# Nanobody variants against the Actinomycetes ATP synthase F subunit

Target, the ATP synthase F subunit from Actinomycetes: MPGTIAAIGELALLDGFRLAGVVIFTGSTDEEIRRAWTALPPDTAIVILTPRSARALEPALTDPLSPMTVVLPA

Starting nanobody (VHH), numbered sequentially along the chain: EVQLVESGGGLVQPGRSLTLSCAASGSTISGYNLGWYRQAPGKQRELVAAIFDGVTGYADSVKGRFTISRDNAKNSIYLQMNSLRPEDTALYYCARWESWSSGEFYWGQGTQVTVSS

Co-folded model of the target and the binder:
């Protein structure tokens, strides 16, 4: 069963990309971004991050058990 | 034992609305991640909406039409589904999980939504 593909980041940048088949979590502060990360279900396979979100989540991204991430261009 | 019971499904015409409810028992929903999944015939189960501590996520296909909400006092979550389309036809499941890294994940039995003229 393919897993969930999620995106986390600020709405303005995420709206600039066509993200068909993606579950979109919007957040504009580091705290909102971290809460969205915590909200990811166990079946999450890939997380698409805005550059801001990648910075806010940097310590968590080093966890080898974390989902695979892809950072969108600035 | 955590139990999730979905309700509110039914047969509706395209363009109409439904509200799904999920009542939890055996544990508070406060502090947990909750969401709605759906599975259409012949399709894989997909996450539709999720909520944690004020942060929400929506599948791109339902964004702007569906709204997830939580009522901690009633130990329940809801899915308001507006502008329903035939492709929204599915069995809708309520789910609860602790985190992407933790193993506890609970499902309900589902409530059927059928959108047809």
């Amino acid at each position: 069963m393919p897993g969930t593909i999620a995106a986390i980041g600020e709405l303005a940048l995420l709206d600039g990309f066509r993200l068909a088949g993606v579950v979109i979590f919007t957040g504009s502060t580091d705290e909102e971004i971290r809460r969205a990360w915590t909200a990811l279900p166990p079946d999450t396979a890939i997380v698409i991050l805005t550059p801001r979100s990648a910075r806010a989540l940097e310590p968590a991204l080093t966890d080898p058990l974390s989902p695979m991430t892809v950072v969108l261009p600035a | 034992e955590v139990q999730l019971v979905e309700s509110g499904g039914g047969l509706v015409q395209p363009g109409r609305s439904l509200t799904l409810s999920c009542a939890a028992s055996g544990s508070t929903i406060s502090g947990y991640n909750l969401g709605w999944y759906r599975q259409a015939p012949g399709k894989q189960r997909e996450l539709v909406a999720a909520i944690f501590d004020g942060v929400t996520g929506y599948a791109d296909s339902v964004k702007g039409r569906f709204t997830i909400s939580r009522d901690n006092a009633k130990n329940s979550i809801y899915l308001q589904m507006n502008s329903l389309r035939p492709e929204d036809t599915a069995l809708y499941y309520c789910a609860r999980w602790e985190s992407w890294s933790s193993g506890e994940f609970y499902w309900g039995q589902g409530t059927q939504v059928t959108v047809s003229s």

All structures and binding outcomes here were computed predictions, not measurements.

## V55I and F105R

The predicted outcome of V55I with F105R was essentially no change in binding. In CDR2, I55 kept valine's contacts with target R35 and A36 and also reached E32. In CDR3, R105 stayed against target P42 and formed a salt bridge with D43. However, binder Y37 lost its hold on target D43, and binder D53 lost its backbone hydrogen bond to target R35, so gains and losses may have cancelled. The starting design remained the current lead.

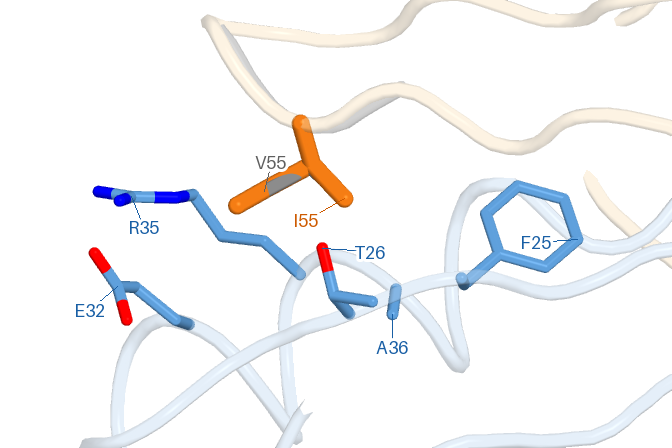
V55I, with the old side chain in gray, the new one in orange, and target residues including E32, R35 and A36 in blue. In every panel, a dashed line is a polar contact in that particular model; the text goes by what most predictions agree on, which may be fewer bonds.

## N33V

N33V left the nanobody a far weaker predicted binder. In CDR1, N33 had hydrogen-bonded to the backbone of target T38 and rested against A39. Valine's side chain cannot make that bond, a plausible cause, although the candidate could not be placed reliably on the target.

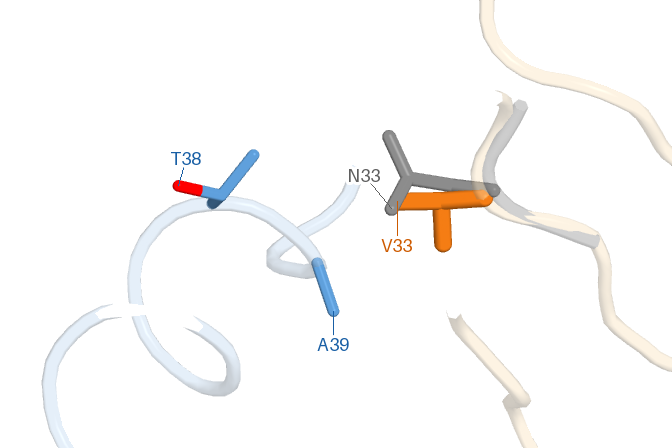
N33V laid onto the earlier design's pose, beside target T38 and A39.

## F52Y and V55I

With F52Y and V55I, predicted binding moved in neither direction. In CDR2, Y52 lay against target R35, T38 and A39 just as phenylalanine had, with no new hydrogen bond from its hydroxyl. I55 again reached target E32, to no evident benefit. Neither mutation was kept.

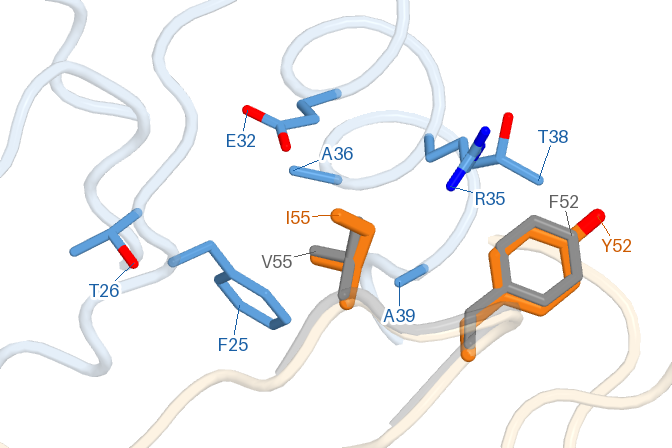
V55I and F52Y near target E32, R35, A36, T38 and A39.

## A59V

A59V was flagged as probably tighter than the current lead in the predictions. Alanine at this CDR2 position had only grazed target V22 and V23, whereas valine settled against G21 in the adjoining target loop. Binder V55 also picked up target E32. The larger nonpolar side chain may have closed a gap beside the loop. This candidate became the current lead.

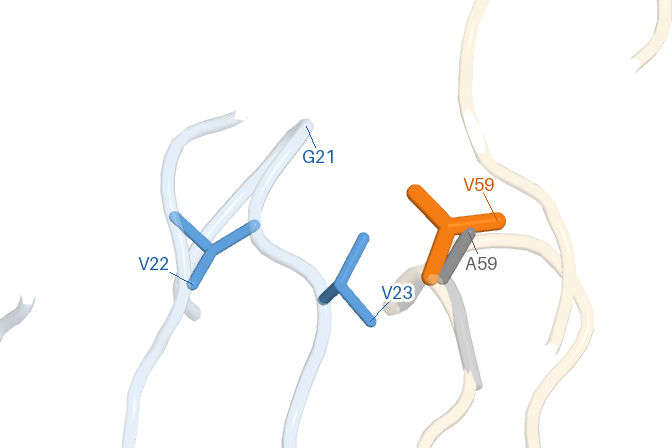
A59V beside target G21, V22 and V23.

## D53Y and S99Y

Once D53Y and S99Y were made, the binder was expected to grip far more loosely than the current lead. D53 in CDR2 had formed a salt bridge with target R35, while S99 in CDR3 had only brushed target T38, L40 and P42. No trustworthy pose emerged. Lost charge or added bulk could have been responsible, and the pair was dropped.

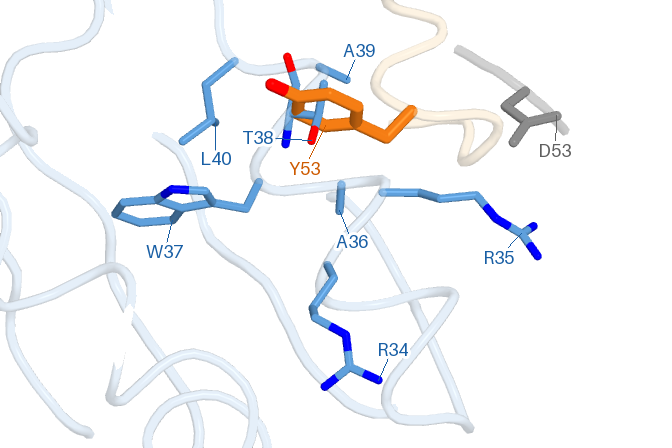
D53Y overlaid on the earlier design's pose, with target residues R34 through L40.

## Y58F and F105M

The computed outcome of Y58F with F105M was improved engagement of the target. F58 in CDR2 retained the backbone-to-backbone hydrogen bond with target I24, and M105 took over phenylalanine's contact with target P42. Flexible methionine may have fitted the proline better, but the unchanged contacts neither explained the gain nor assigned it to one mutation. Both joined A59V in the current lead.

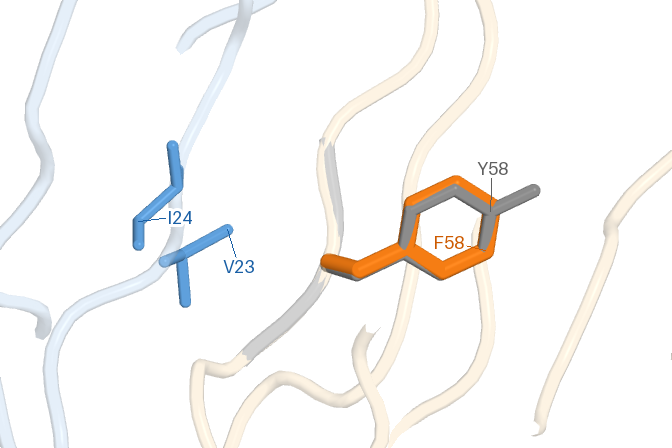
Y58F alongside target V23 and I24.

## A50I and F58H

A50I with F58H left a much weaker binder in the predictions. In CDR2, I50 kept alanine's contact with target F25 and added P41, while H58 preserved the backbone bond to target I24. Binder V55 gained target F25, but binder F52, D53 and V59 lost their packing against target T38, R35 and V23, respectively. Extra bulk at 50 or a more polar ring at 58 may have shifted CDR2. Neither was retained.

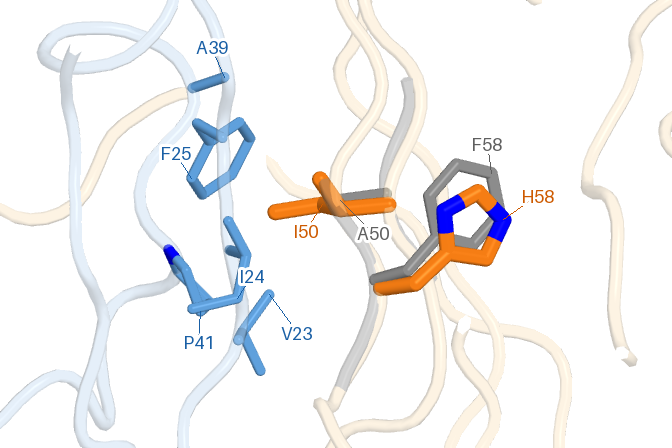
F58H and A50I with target V23, I24, F25 and P41.

## F58D

F58D sent predicted binding sharply downward. The backbone bond to target I24 survived and binder M105 reached target D43, but binder F52, D53 and V59 no longer packed against target T38, R35 and G21, respectively. The side chain evidently mattered even though the bond used the main chain, perhaps because a carboxylate was poorly suited to the nonpolar target residues V23 and I24. The current lead kept F58.

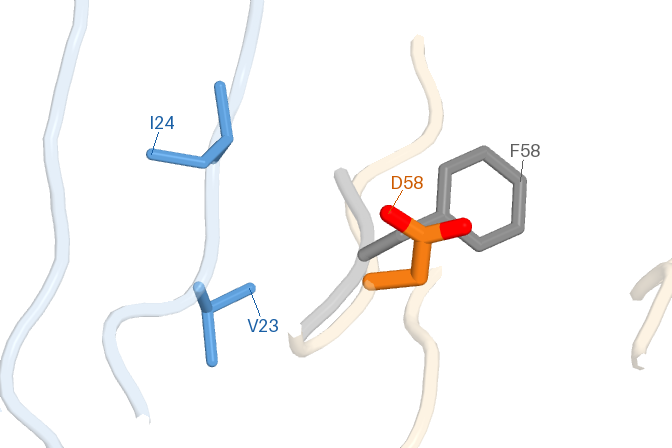
F58D next to target V23 and I24.

## G57F

G57F was flagged as probably far looser than the current lead in the modelling. Glycine in CDR2 had scarcely met the target strand from V23 to F25. The new ring lay against target F25, but binder A50 lost that residue, and binder N33 and F52 lost their interactions with target T38. New contacts with target T4 and D43 did not compensate. The ring may have wedged the surfaces apart, and it was not kept.

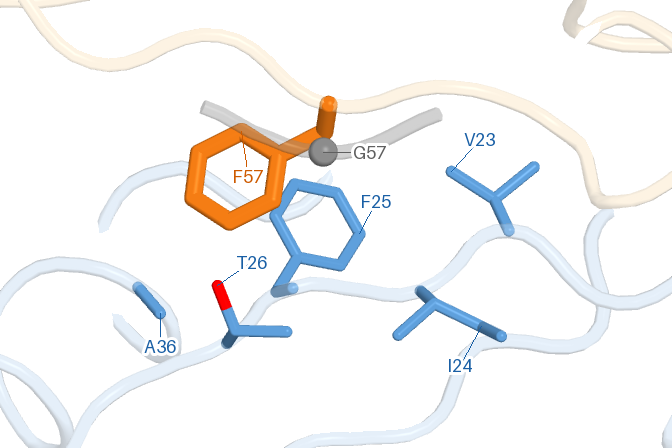
G57F near target V23, I24, F25 and A36.

## A50Y and D53T

With A50Y and D53T in place, the modelled grip was far looser than the current lead's. Y50 kept target F25, added V23 and hydrogen-bonded to the I24 backbone, while T53 gave up the salt bridge to target R35. Despite other new contacts, binder N33 lost its bond to target T38, and binder F52 came away from target T38 and A39. Gains on the target strand seemed to come at the expense of its helix. Both mutations were discarded.

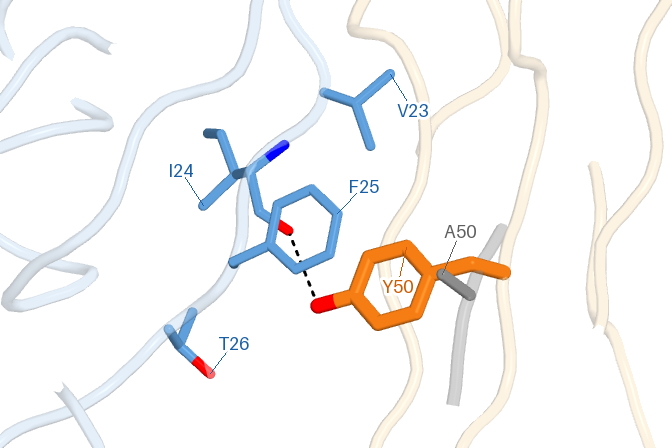
A50Y beside target V23, I24, F25 and T26.

## N33M and W97E

The predicted outcome of N33M with W97E was a large loss of binding. In CDR3, W97 had hydrogen-bonded to the backbone of target A39 and L40 and covered L40, P41 and P42. Glutamate offers no comparable nonpolar face, and methinine cannot replace the bond from binder N33 to target T38. The candidate had no dependable pose, and either change could have caused the loss. It was set aside.

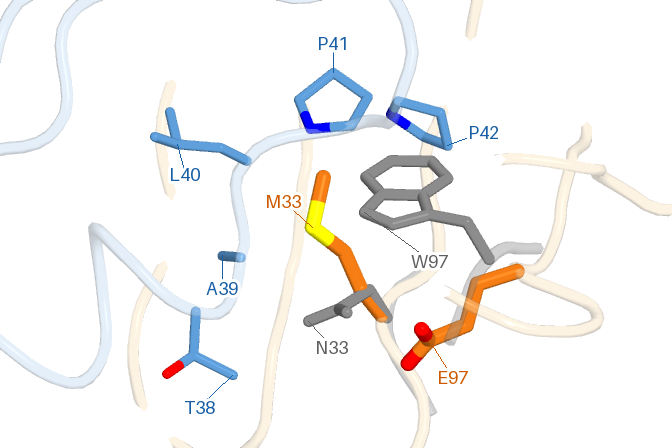
W97E and N33M laid onto the earlier design's pose, along target T38 through P42.

## D53N and V55I

D53N with V55I left an about equally good predicted binder. N53 stayed against target R35, with a backbone hydrogen bond in place of the salt bridge, and I55 touched target E32, R35 and A36 as valine had. A negative charge at 53 therefore appeared dispensable when a similarly shaped polar residue maintained contact. The current lead was unchanged.

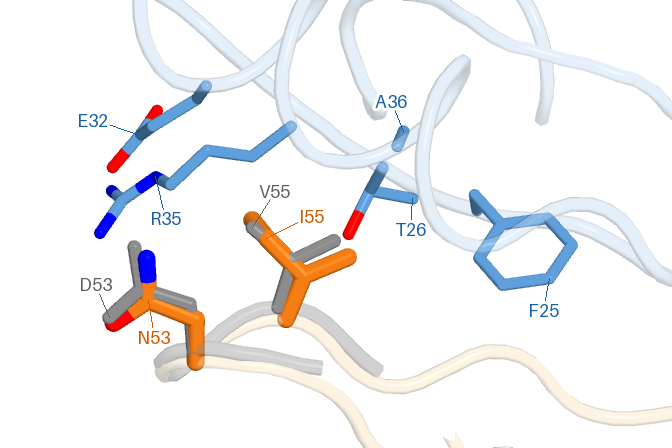
V55I and D53N near target E32, R35 and A36.

## V55Y

For V55Y, computed binding stayed roughly level. Y55 kept target E32 and R35 but lost A36. Binder F52 traded target T38 for F25 and A36, binder N33 lost its bond to target T38, and binder D60 left target I24. The interface apparently accommodated the ring by rearranging, with no net gain, so V55 stayed.

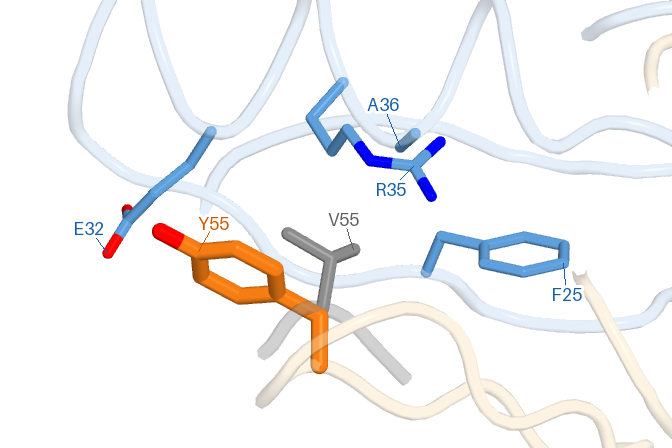
V55Y with target F25, E32, R35 and A36.

## V59A and M105D

The predictions flagged V59A with M105D as probably much looser than the current lead. A59 gave up valine's packing against target G21 and V23, and D105 lost target P42 without finding another stable partner. Undoing the favorable A59V likely contributed, and aspartate may also have been repelled by nearby target D43. Neither mutation was carried forward.

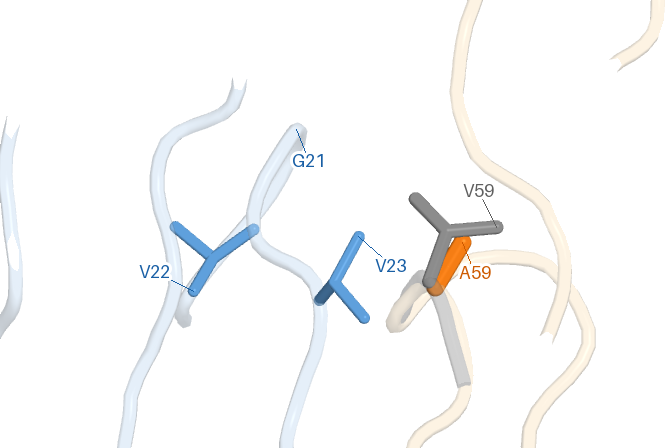
V59A next to target G21, V22 and V23.

## V55F and G57F

Once V55F and G57F were introduced, the binder was predicted to hold far more loosely than the current lead. F55 moved from target E32, R35 and A36 to F25, while F57 pressed on target V23, which glycine had only skimmed. Binder N33, L47 and A50 lost interactions with target T38, P41 and F25, respectively. G57F had been very damaging alone, so the share due to V55F was unclear. The current lead stood.

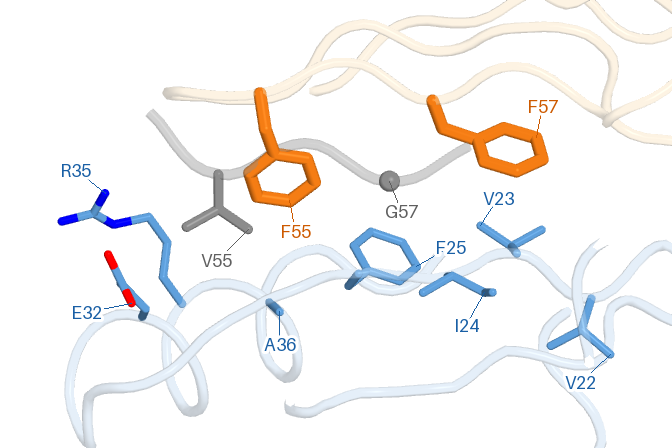
V55F and G57F among target V23, F25, E32, R35 and A36.

## N33W and W100V

The modelled outcome of N33W with W100V was a severe loss of engagement. W100 in CDR3 had spanned target W37, L40 and the loop from L65 to P67, a patch probably too broad for valine. Tryptophan at 33 put a bulky ring where a small amide had bonded to target T38. No convincing pose was obtained, and the two effects could not be separated. Both mutations were dropped.

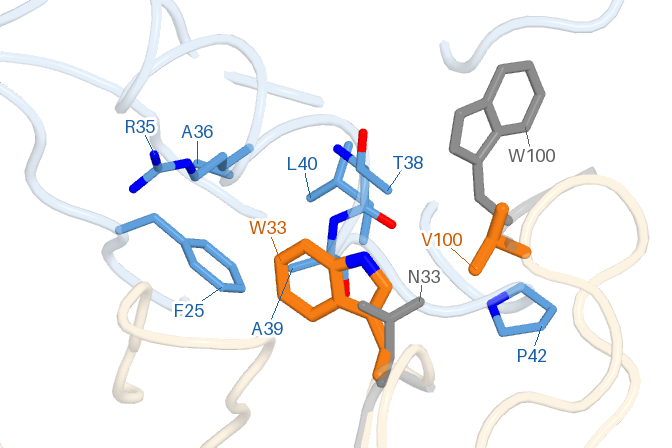
W100V and N33W overlaid on the earlier design's pose, near target T38, A39, L40 and P42.

## F52G and F58Y

F52G with F58Y left the nanobody a stronger predicted binder. G52 gave up the ring's contacts with target R35 and T38 and only grazed A39. Y58 restored the starting residue and kept the backbone bond to target I24. Framework L47 gained target T4, while binder D53 stopped packing against target R35. Glycine may have let CDR2 settle more comfortably, but the contacts offered no clear explanation and neither mutation was tested alone. This candidate became the current lead.

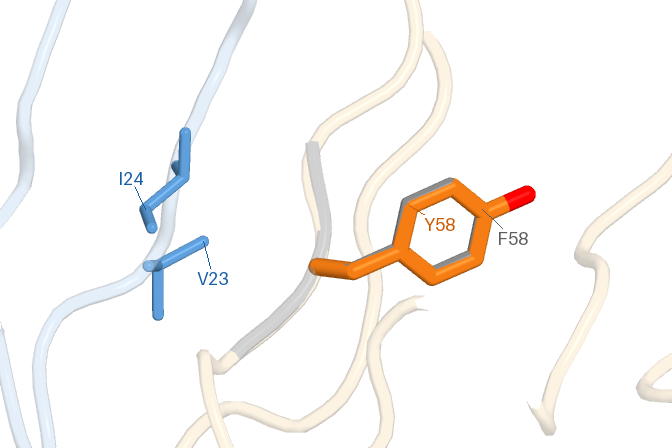
F58Y alongside target V23 and I24.

## W97F and W100Q

W97F with W100Q moved predicted binding downward. F97 still covered target P41 and P42 but lost the L40 contact and the hydrogen bonds to the A39 and L40 backbone. Q100 touched and hydrogen-bonded to target L40 but no longer reached W37 or L65 through P67. Each replacement seemed to do only part of a tryptophan's job, and neither was kept.

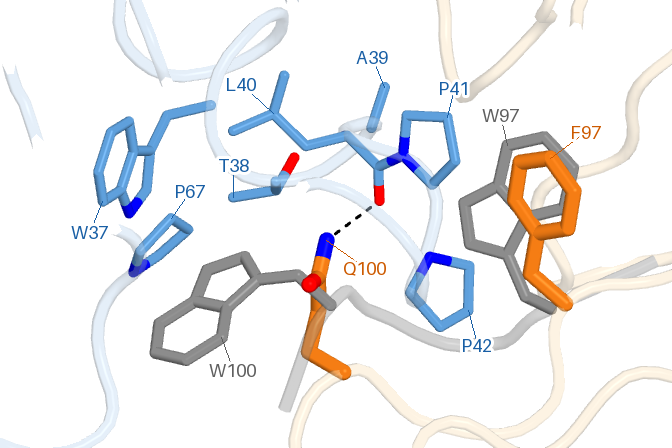
W100Q and W97F with target W37, L40, P41, P42 and P67.

## V59Y

V59Y was flagged as probably indistinguishable from the current lead in predicted binding. Tyrosine rested on target G21, as valine had. Framework D60 gained contact with target A20 and hydrogen bonds to the G21 and V22 backbone but lost I24, and binder L47 lost target T4. These shifts apparently balanced, and V59 stayed.

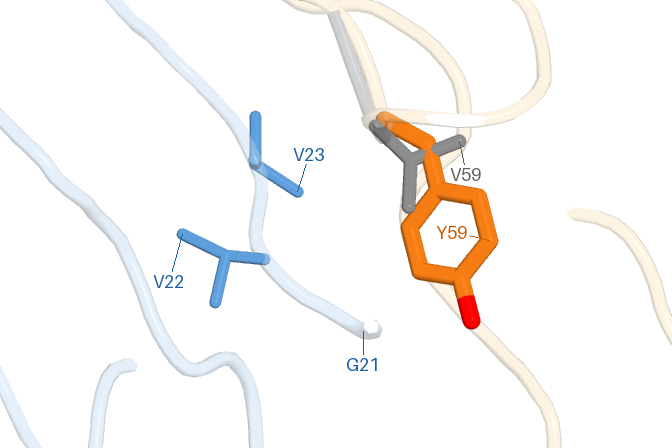
V59Y beside target G21, V22 and V23.

## F52G, A59V and F105M together

The best design overall carried F52G, A59V and F105M. It was predicted to bind far better than the start, with a confidently modelled interface.

Final sequence: EVQLVESGGGLVQPGRSLTLSCAASGSTISGYNLGWYRQAPGKQRELVAAIGDGVTGYVDSVKGRFTISRDNAKNSIYLQMNSLRPEDTALYYCARWESWSSGEMYWGQGTQVTVSS

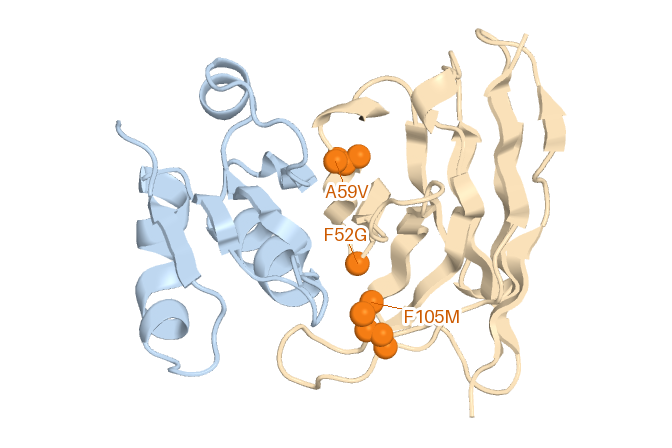
The whole final complex, with the target in pale blue, the binder in pale orange and side chains that differ from the start as orange spheres.

The predictions favored tryptophans at binder 97 and 100, combining broad nonpolar contact with hydrogen bonds around target L40, and asparagine at 33 to meet the target T38 backbone. Along the target strand, they favored tyrosine or phenylalanine at binder 58, backbone pairing from 58 and 60, and valine or tyrosine over alanine at 59. Methionine at 105 and glycine at 52 belonged to favored pairs, although neither was isolated. Position 53 accepted aspartate or asparagine, and 55 accepted valine, isoleucine or tyrosine.

The clearest things to avoid were valine at binder 33, phenylalanine at 57 and aspartate at 58. Paired mutations also argued against enlarging A50, placing an acid at 105 or replacing the CDR3 tryptophans. Larger side chains at 50 and 57 made new contacts while established ones were lost, so the predictions favored keeping both positions small.